Mutating a minibinder against archemetzincin

The target is archemetzincin from an Ignavibacteria bacterium.

Target sequence: MPQAAILLINFNSSLIIPAIEDNLKKKFNLISDLIIPDIDLRNYYSESRDQYYSTKLIEFSLNKYSHYDKILSLTDFDLYVPVLTFVFGEAQLNGKAAIVSAHRLYPEFYGLPQNDELFISRLIKEINHELGHTYGLRHCLDFQCVMHSSSNVDEIDIKAEDFCESCRLKIR

Starting binder: MKNGPEHDGKFNPDSKDATIEVLEQYLEELEYVDEEARKQGLPEPNKKVKKMARAKLKELKEEKARENQ

Here is the predicted structure of the unmutated complex.
């Protein structure tokens, strides 16, 4: 069966990891290993942004874990790519590796009370979105599709966890 | 390779770490979606951000050309 590495890079929400593993199995037919990588995070940090460079973290994951069929990095750190203020995540198009930041998915980030159900929903949507790119999907125009581009959590909250029929067929 | 911007979709025209290569990749990502919209007779969702990103790209190419003279 295809195998995924789940890399935990300063990801502290351990109670939700079983839900993430179940989602990978059900949506993508992936069995997963949990890994805390040995990484020197200083090499990826931008002091001026107080953010980590997502593209370089993807490169790290590919260099160390390319024997897996898919690689999903999860982090509580805030991420950037050059030219953008931040990213919720990044992925290879038609590749193995994706990264997702939970940093801006917590309701607490926006001054709201803890809400695990909302956080889990947001995180699963972003995970499925980034893994969709690894299967070759680009952004979708359907507002209900998980592949629809989202620039804020309100847009994440209104879309589904699932691919629309058109996107689902492209994965096959 | 990149999943385009997730927050507000706001291009940062003042980015000190922008490169020609990243901007070109970002523009290709935006154009793919906008081409799909045009095929369906729909408005382009990324028209404004593409304009800003193209202006920044032109600026970086001109700066590189001056440095090579």
């Amino acid at each position: 069966m295809p195998q995924a590495a789940i890399l935990l890079i300063n990801f502290n929400s351990s109670l939700i990891i079983p839900a993430i593993e179940d989602n990978l199995k059900k949506k993508f037919n992936l069995i997963s290993d949990l890994i805390i990588p040995d990484i020197d995070l200083r090499n990826y940090y931008s002091e001026s942004r107080d953010q980590y460079y997502s593209t370089k973290l993807i490169e790290f994951s590919l260099n160390k874990y390319s024997h897996y069929d898919k690689i999903l990095s999860l982090t509580d750190f805030d991420l950037y790519v050059p030219v953008l203020t931040f990213v919720f995540g990044e992925a290879q198009l038609n590749g193995k590796a994706a990264i997702v930041s939970a940093h801006r998915l917590y309701p607490e980030f926006y001054g709201l009370p803890q809400n695990d159900e909302l956080f889990i929903s947001r995180l699963i949507k972003e995970i499925n979105h980034e893994l969709g790119h690894t299967y070759g999907l680009r952004h979708c125009l359907d507002f209900q599709c998980v592949m629809h581009s989202s620039s804020n959590v309100d847009e994440i909250d209104i879309k589904a966890e699932d691919f629309c029929e058109s996107c689902r067929l492209k994965i096959r | 390779m990149k999943n385009g911007p997730e927050h507000d979709g706001k291009f940062n025209p003042d980015s000190k770490d922008a490169t020609i290569e990243v901007l070109e990749q970002y523009l290709e990502e935006l154009e793919y979606v906008d081409e799909e919209a045009r095929k369906q007779g729909l408005p382009e969702p990324n028209k404004k951000v593409k304009k800003m990103a193209r202006a920044k790209l032109k600026e970086l190419k001109e700066e590189k050309a001056r440095e090579n003279q």

All structures and binding outcomes here are computational predictions, and none was measured.

The first step was E6→Y, in the binder's N-terminal loop, where the glutamate had grazed target G89, E130 and H139. Predicted association improved, making this the working design. The tyrosine only brushed target E90 and H139, so any benefit may have come from removing a negative charge near target E130.

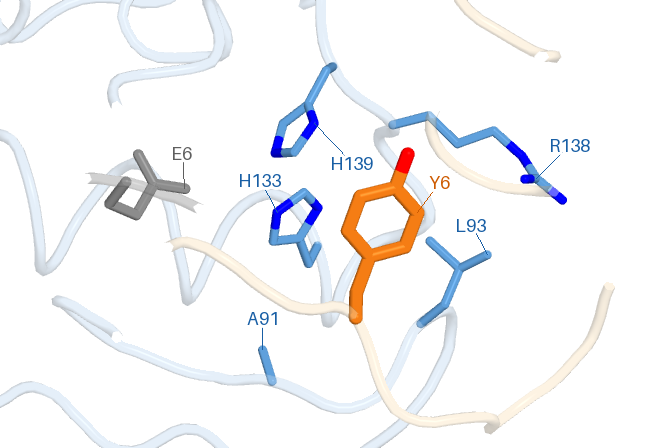
E6→Y near target A91, L93, H133, R138 and H139, with the old binder overlaid on the new pose (old side chain gray, new orange, target blue). Throughout, dashed lines are the polar contacts of just the one model drawn; a bond that most other predictions lack is treated as absent in the text.

Next came A18→M + V22→D. Loop residue A18 had rested on target V83, and V22, in the first helix, on target P82. The variant was modelled as a stronger binder and was kept. M18 covered both residues, D22 stayed on P82, and binder S15 moved its hydrogen bond from the V83 backbone to that of P82. Methionine plausibly covered this hydrophobic patch better, though neither mutation was tested alone.

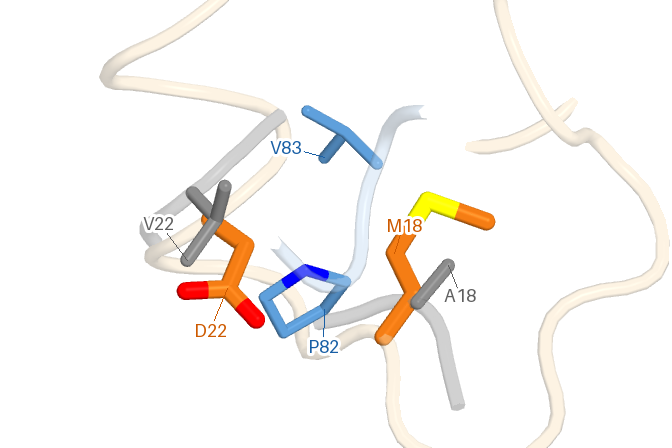
A18→M + V22→D beside target P82 and V83.

D8→F replaced a loop aspartate that lay against target F88, S150 and S151, hydrogen-bonded to the S150 backbone and sat near the like-charged target E126. The model estimated about the same binding, so D8 stayed. The phenylalanine made only glancing contacts, while binder H7 gained hydrogen bonds to the backbones of target F88 and S150. These, with the relief of repulsion, may have offset the losses.

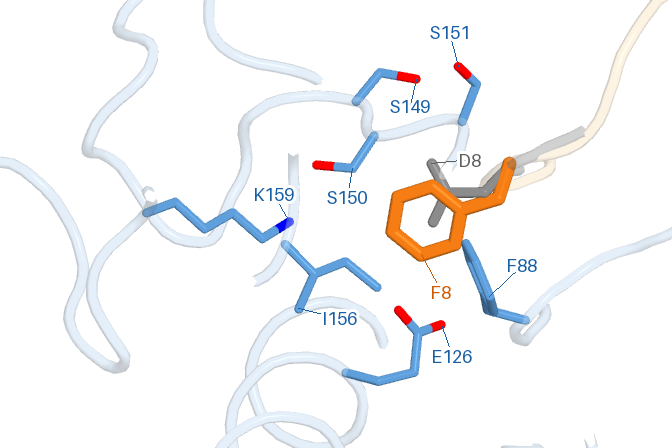
D8→F near target F88, E126, S149, S150 and S151.

M18→F changed the methionine lying across target P82 and V83. Predicted affinity fell below the working design's. The ring touched the same pair, but binder D22 lost contact with P82. A flexible chain probably shared this patch with its neighbor more easily than a rigid ring could.

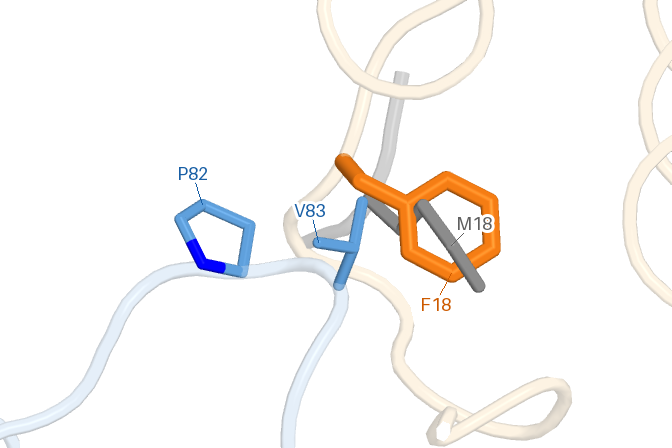
M18→F against target P82 and V83.

In M1→A + E29→Q, the methionine had leaned on target Q92, while the helix glutamate had no steady partner. Association appeared to improve in the model, and both mutations were carried forward. Neither new residue held a contact, but binder G4 and Y6 formed backbone hydrogen bonds with target L93 and A91, and binder P5 settled on target E90. Binder D8 also left target E126 and F88. The loop may have become free to lie along the target's strand, though the credit cannot be divided.

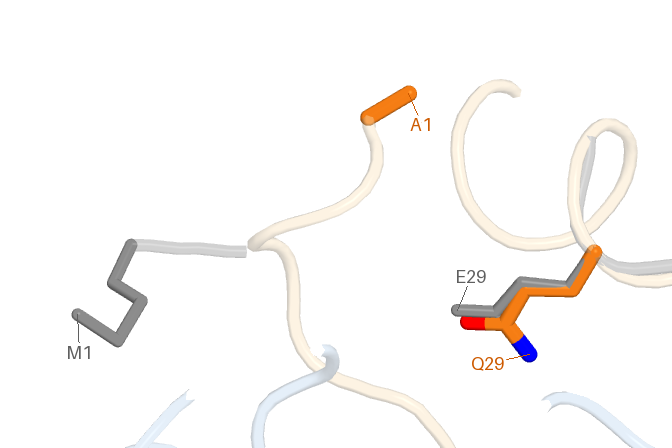
M1→A + E29→Q, with the old binder overlaid on the new pose and no target residue close enough to draw.

N3→I + H7→F altered two loop residues: N3 had skimmed target L93 and N94, and H7 had nestled against target V81, L84 and E90. The variant came out as a weaker predicted binder. I3 met target N94, and F7 traded L84 for target V83. Despite new hydrogen bonds, binder P5 lost target E90 and binder D8 lost target H139 and S149, suggesting that the added hydrophobic bulk displaced the loop.

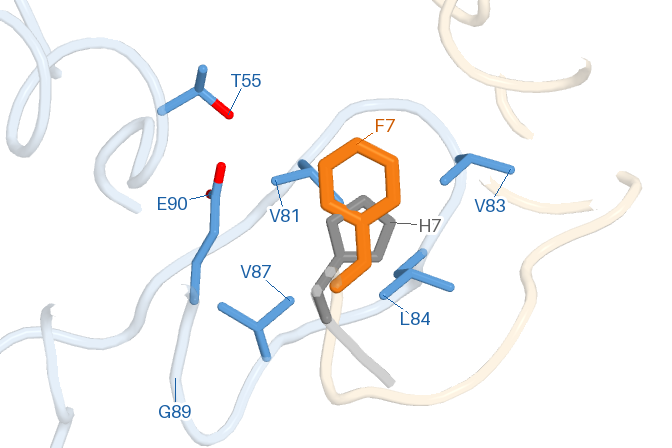
H7→F among target V81, V83, L84 and E90.

The next step was K10→R + A37→Q. Loop residue K10 had made a backbone hydrogen bond with target T85, and helix residue A37 had touched target L141. The model estimated diminished binding. Both contacts survived, but binder G4 lost its bond to target L93, and binder D8 shifted from target H139 and S149 toward E126. The longer side chains added no partners and may have unsettled the loop indirectly.

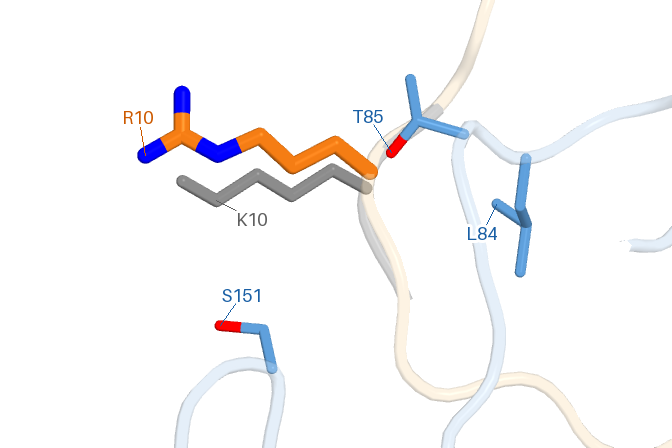
K10→R beside target L84, T85 and S151.

L23→F + L42→M replaced a helix leucine and a loop leucine that had just reached target V83 and L141, respectively. Computed affinity dropped sharply. F23 found no steady partner, and M42 still only grazed L141. Binder D8 exchanged its bond to target S150 for bonds to target H129 and H139 and approached E126. These shifts hardly explain so large a drop, and the binder's own packing may have suffered.

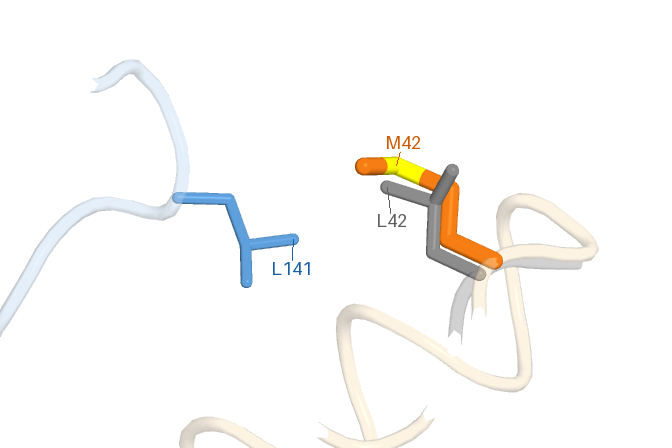
L42→M near target L141.

N3→W + A37→M revisited the asparagine near target L93 and N94 and the alanine on target L141. Modelled association deteriorated. W3 spread over target T55, I58 and Q92, and M37 stayed on L141. Binder G4 switched its backbone bond from target L93 to A91, while binder Y6 lost its hold on both. The tryptophan may have gained its contacts by pulling the loop out of register.

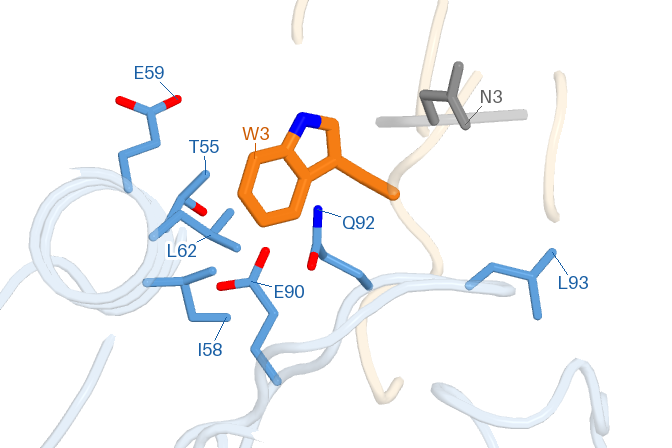
N3→W near target T55, I58, Q92 and L93, with the old binder overlaid on the new pose.

D22→V + Y26→F changed two helix residues, D22 on target P82 and Y26 on target V83 and L84. This variant was predicted to bind far more weakly. V22 added V83, and F26 kept the tyrosine's partners. Binder G4, P5 and Y6, however, lost their links to target L93, E90 and A91, with binder K2 and N3 taking over L93 and E90. The polar groups at 22 and 26 may have helped position the binder, but their roles were not separated.

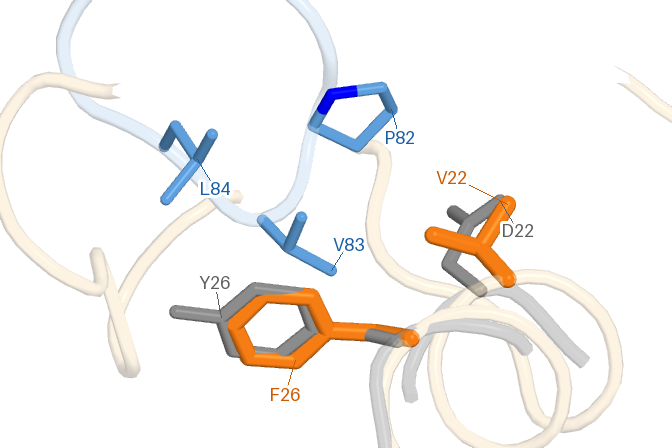
D22→V + Y26→F against target P82, V83 and L84.

D22→E lengthened the acidic side chain resting on target P82. The model estimated reduced binding. The glutamate kept P82 and added a hydrogen bond to target Y53, so the contacts do not explain the decline. Possibly the more flexible chain cost more to hold in place than that bond repaid.

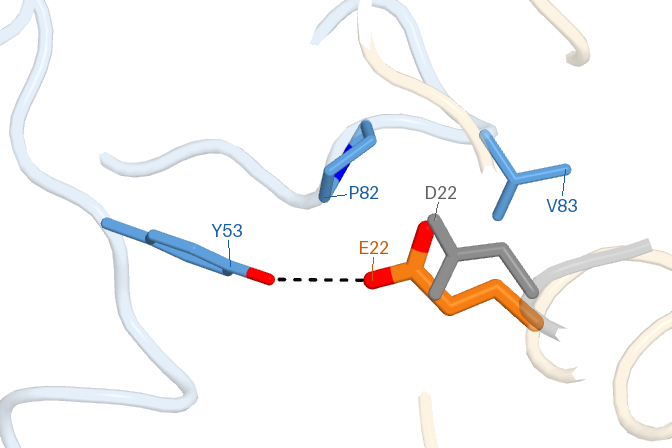
D22→E near target Y53, P82 and V83.

G4→V replaced the glycine whose backbone bonded to target L93. Predicted affinity declined. Valine touched L93 but lost the hydrogen bond, perhaps because a branched residue could not adopt the backbone shape that glycine allowed.

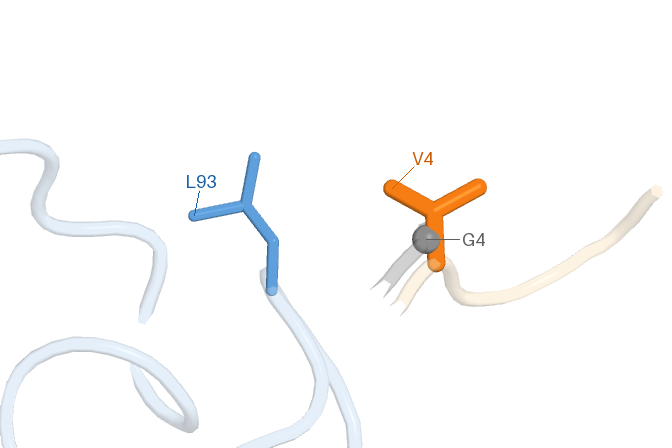
G4→V beside target L93.

F11→H changed a loop phenylalanine in light contact with target V83, L84 and T85. In the model, association deteriorated severely. Histidine hydrogen-bonded to the V83 backbone, while binder D8 left target S149 and S150 for H129 and H139. With so little direct contact, the phenylalanine may have mattered as a hydrophobic support for the binder's loop.

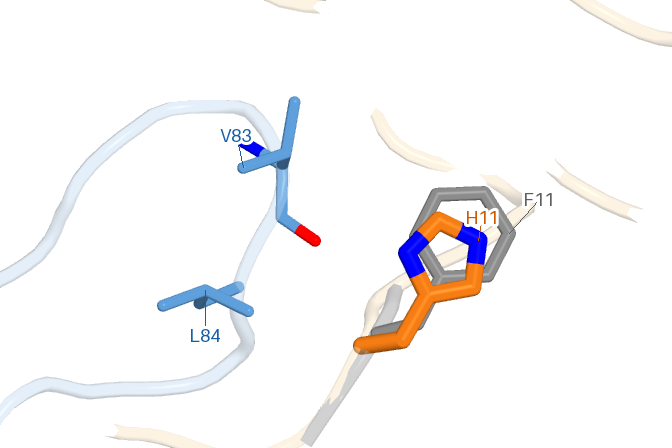
F11→H beside target V83 and L84.

In K2→A + P5→A, the lysine had brushed target L93 and the proline had sat on target E90. The variant was modelled as much the same binder and was not adopted. A2 grazed target Q92, and A5 touched target H133. The backbone bonds to target L93 and A91 passed from binder G4 and Y6 to N3 and A5. Keeping both bonds, even shifted by one residue, probably preserved the fit.

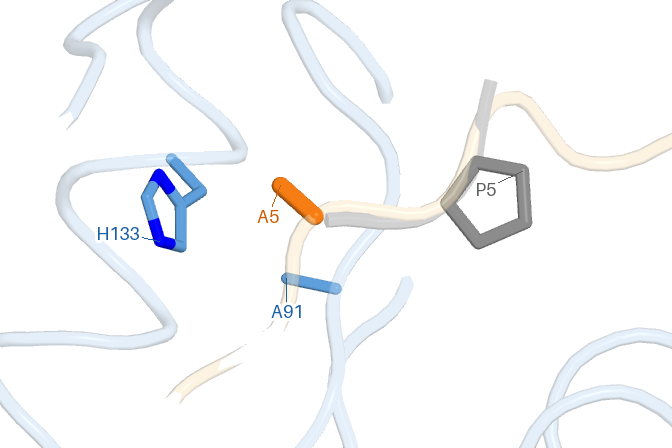
P5→A near target A91 and H133, with the old binder overlaid on the new pose.

Y6→K + L23→R replaced a tyrosine that by now lay against target L93, H133, R138 and H139, with a backbone bond to target A91, and a leucine at the fringe of target V83. The model estimated a large loss of binding. It could not place the binder reliably, so no new contacts could be read. Losing the ring, putting a positive charge near target R138 or disrupting the binder's packing could each have contributed.

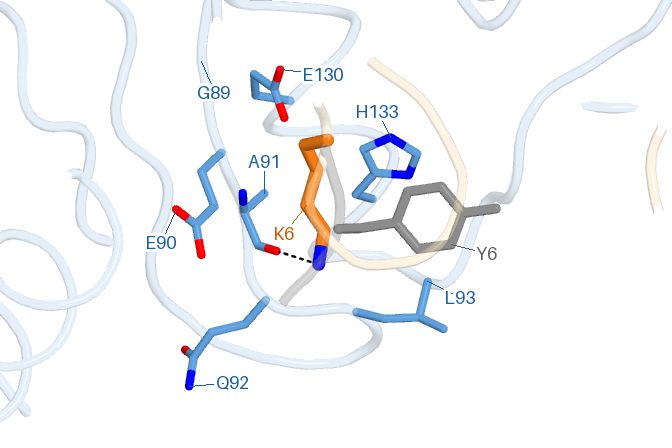
Y6→K near target E90, A91, L93, E130 and H133.

D8→Y + A37→E changed the aspartate that touched target H139 and S149 and bonded to the S150 backbone, along with the alanine on target L141. Predicted affinity fell. Y8 kept the packing but lost the bond, and E37 stayed on L141. Since a ring at position 8 had been tolerated in an earlier background, the charge against leucine is a reasonable suspect, though it was not isolated.

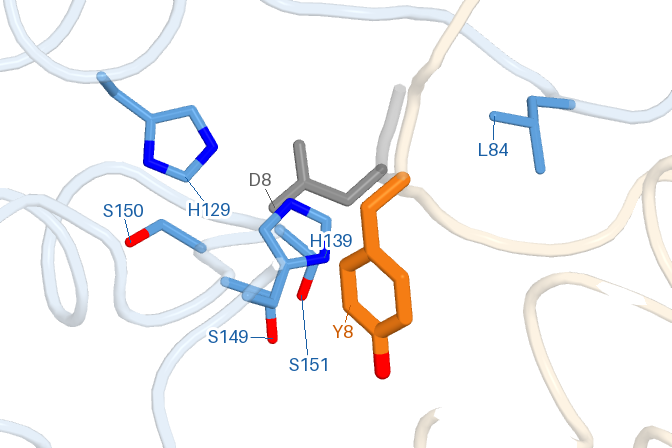
D8→Y near target H139, S149 and S150.

The best design carried M1→A + E6→Y + A18→M + V22→D + E29→Q. It was predicted to bind far better than the starting binder, with a confidently modelled interface.

Final binder: AKNGPYHDGKFNPDSKDMTIEDLEQYLEQLEYVDEEARKQGLPEPNKKVKKMARAKLKELKEEKARENQ

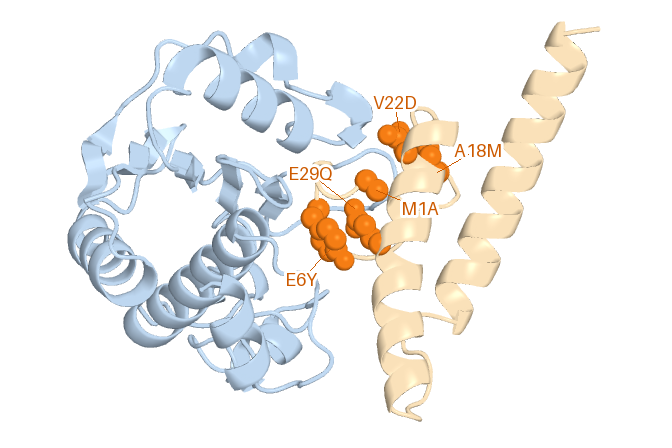
The final complex, with the target pale blue, the binder pale orange and the side chains that differ from the start as orange spheres.

For this target, the predictions favor a binder loop that makes backbone hydrogen bonds to target A91 and L93, and to target T85 and V83 through binder K10 and N12. That loop did best with glycine at 4, tyrosine at 6 against target L93, H133, R138 and H139, histidine at 7, aspartate at 8 bonding to target S150, and phenylalanine at 11.

Around target P82, V83 and L84, they favor flexible, hydrophobic methionine at binder position 18, short aspartate at 22 and tyrosine at 26. Binder S15 and D17 supplied a hydrogen bond and a salt bridge to target R49, and binder Y32 lay on target R138, although these three were never varied.

The predictions argue against branching at binder position 4, a rigid ring at 18, a longer acid at 22 and a polar ring at 11. Less certainly, because the mutations came in pairs, they discourage bulk at 3, replacing L23, and anything larger than alanine at 37 against target L141.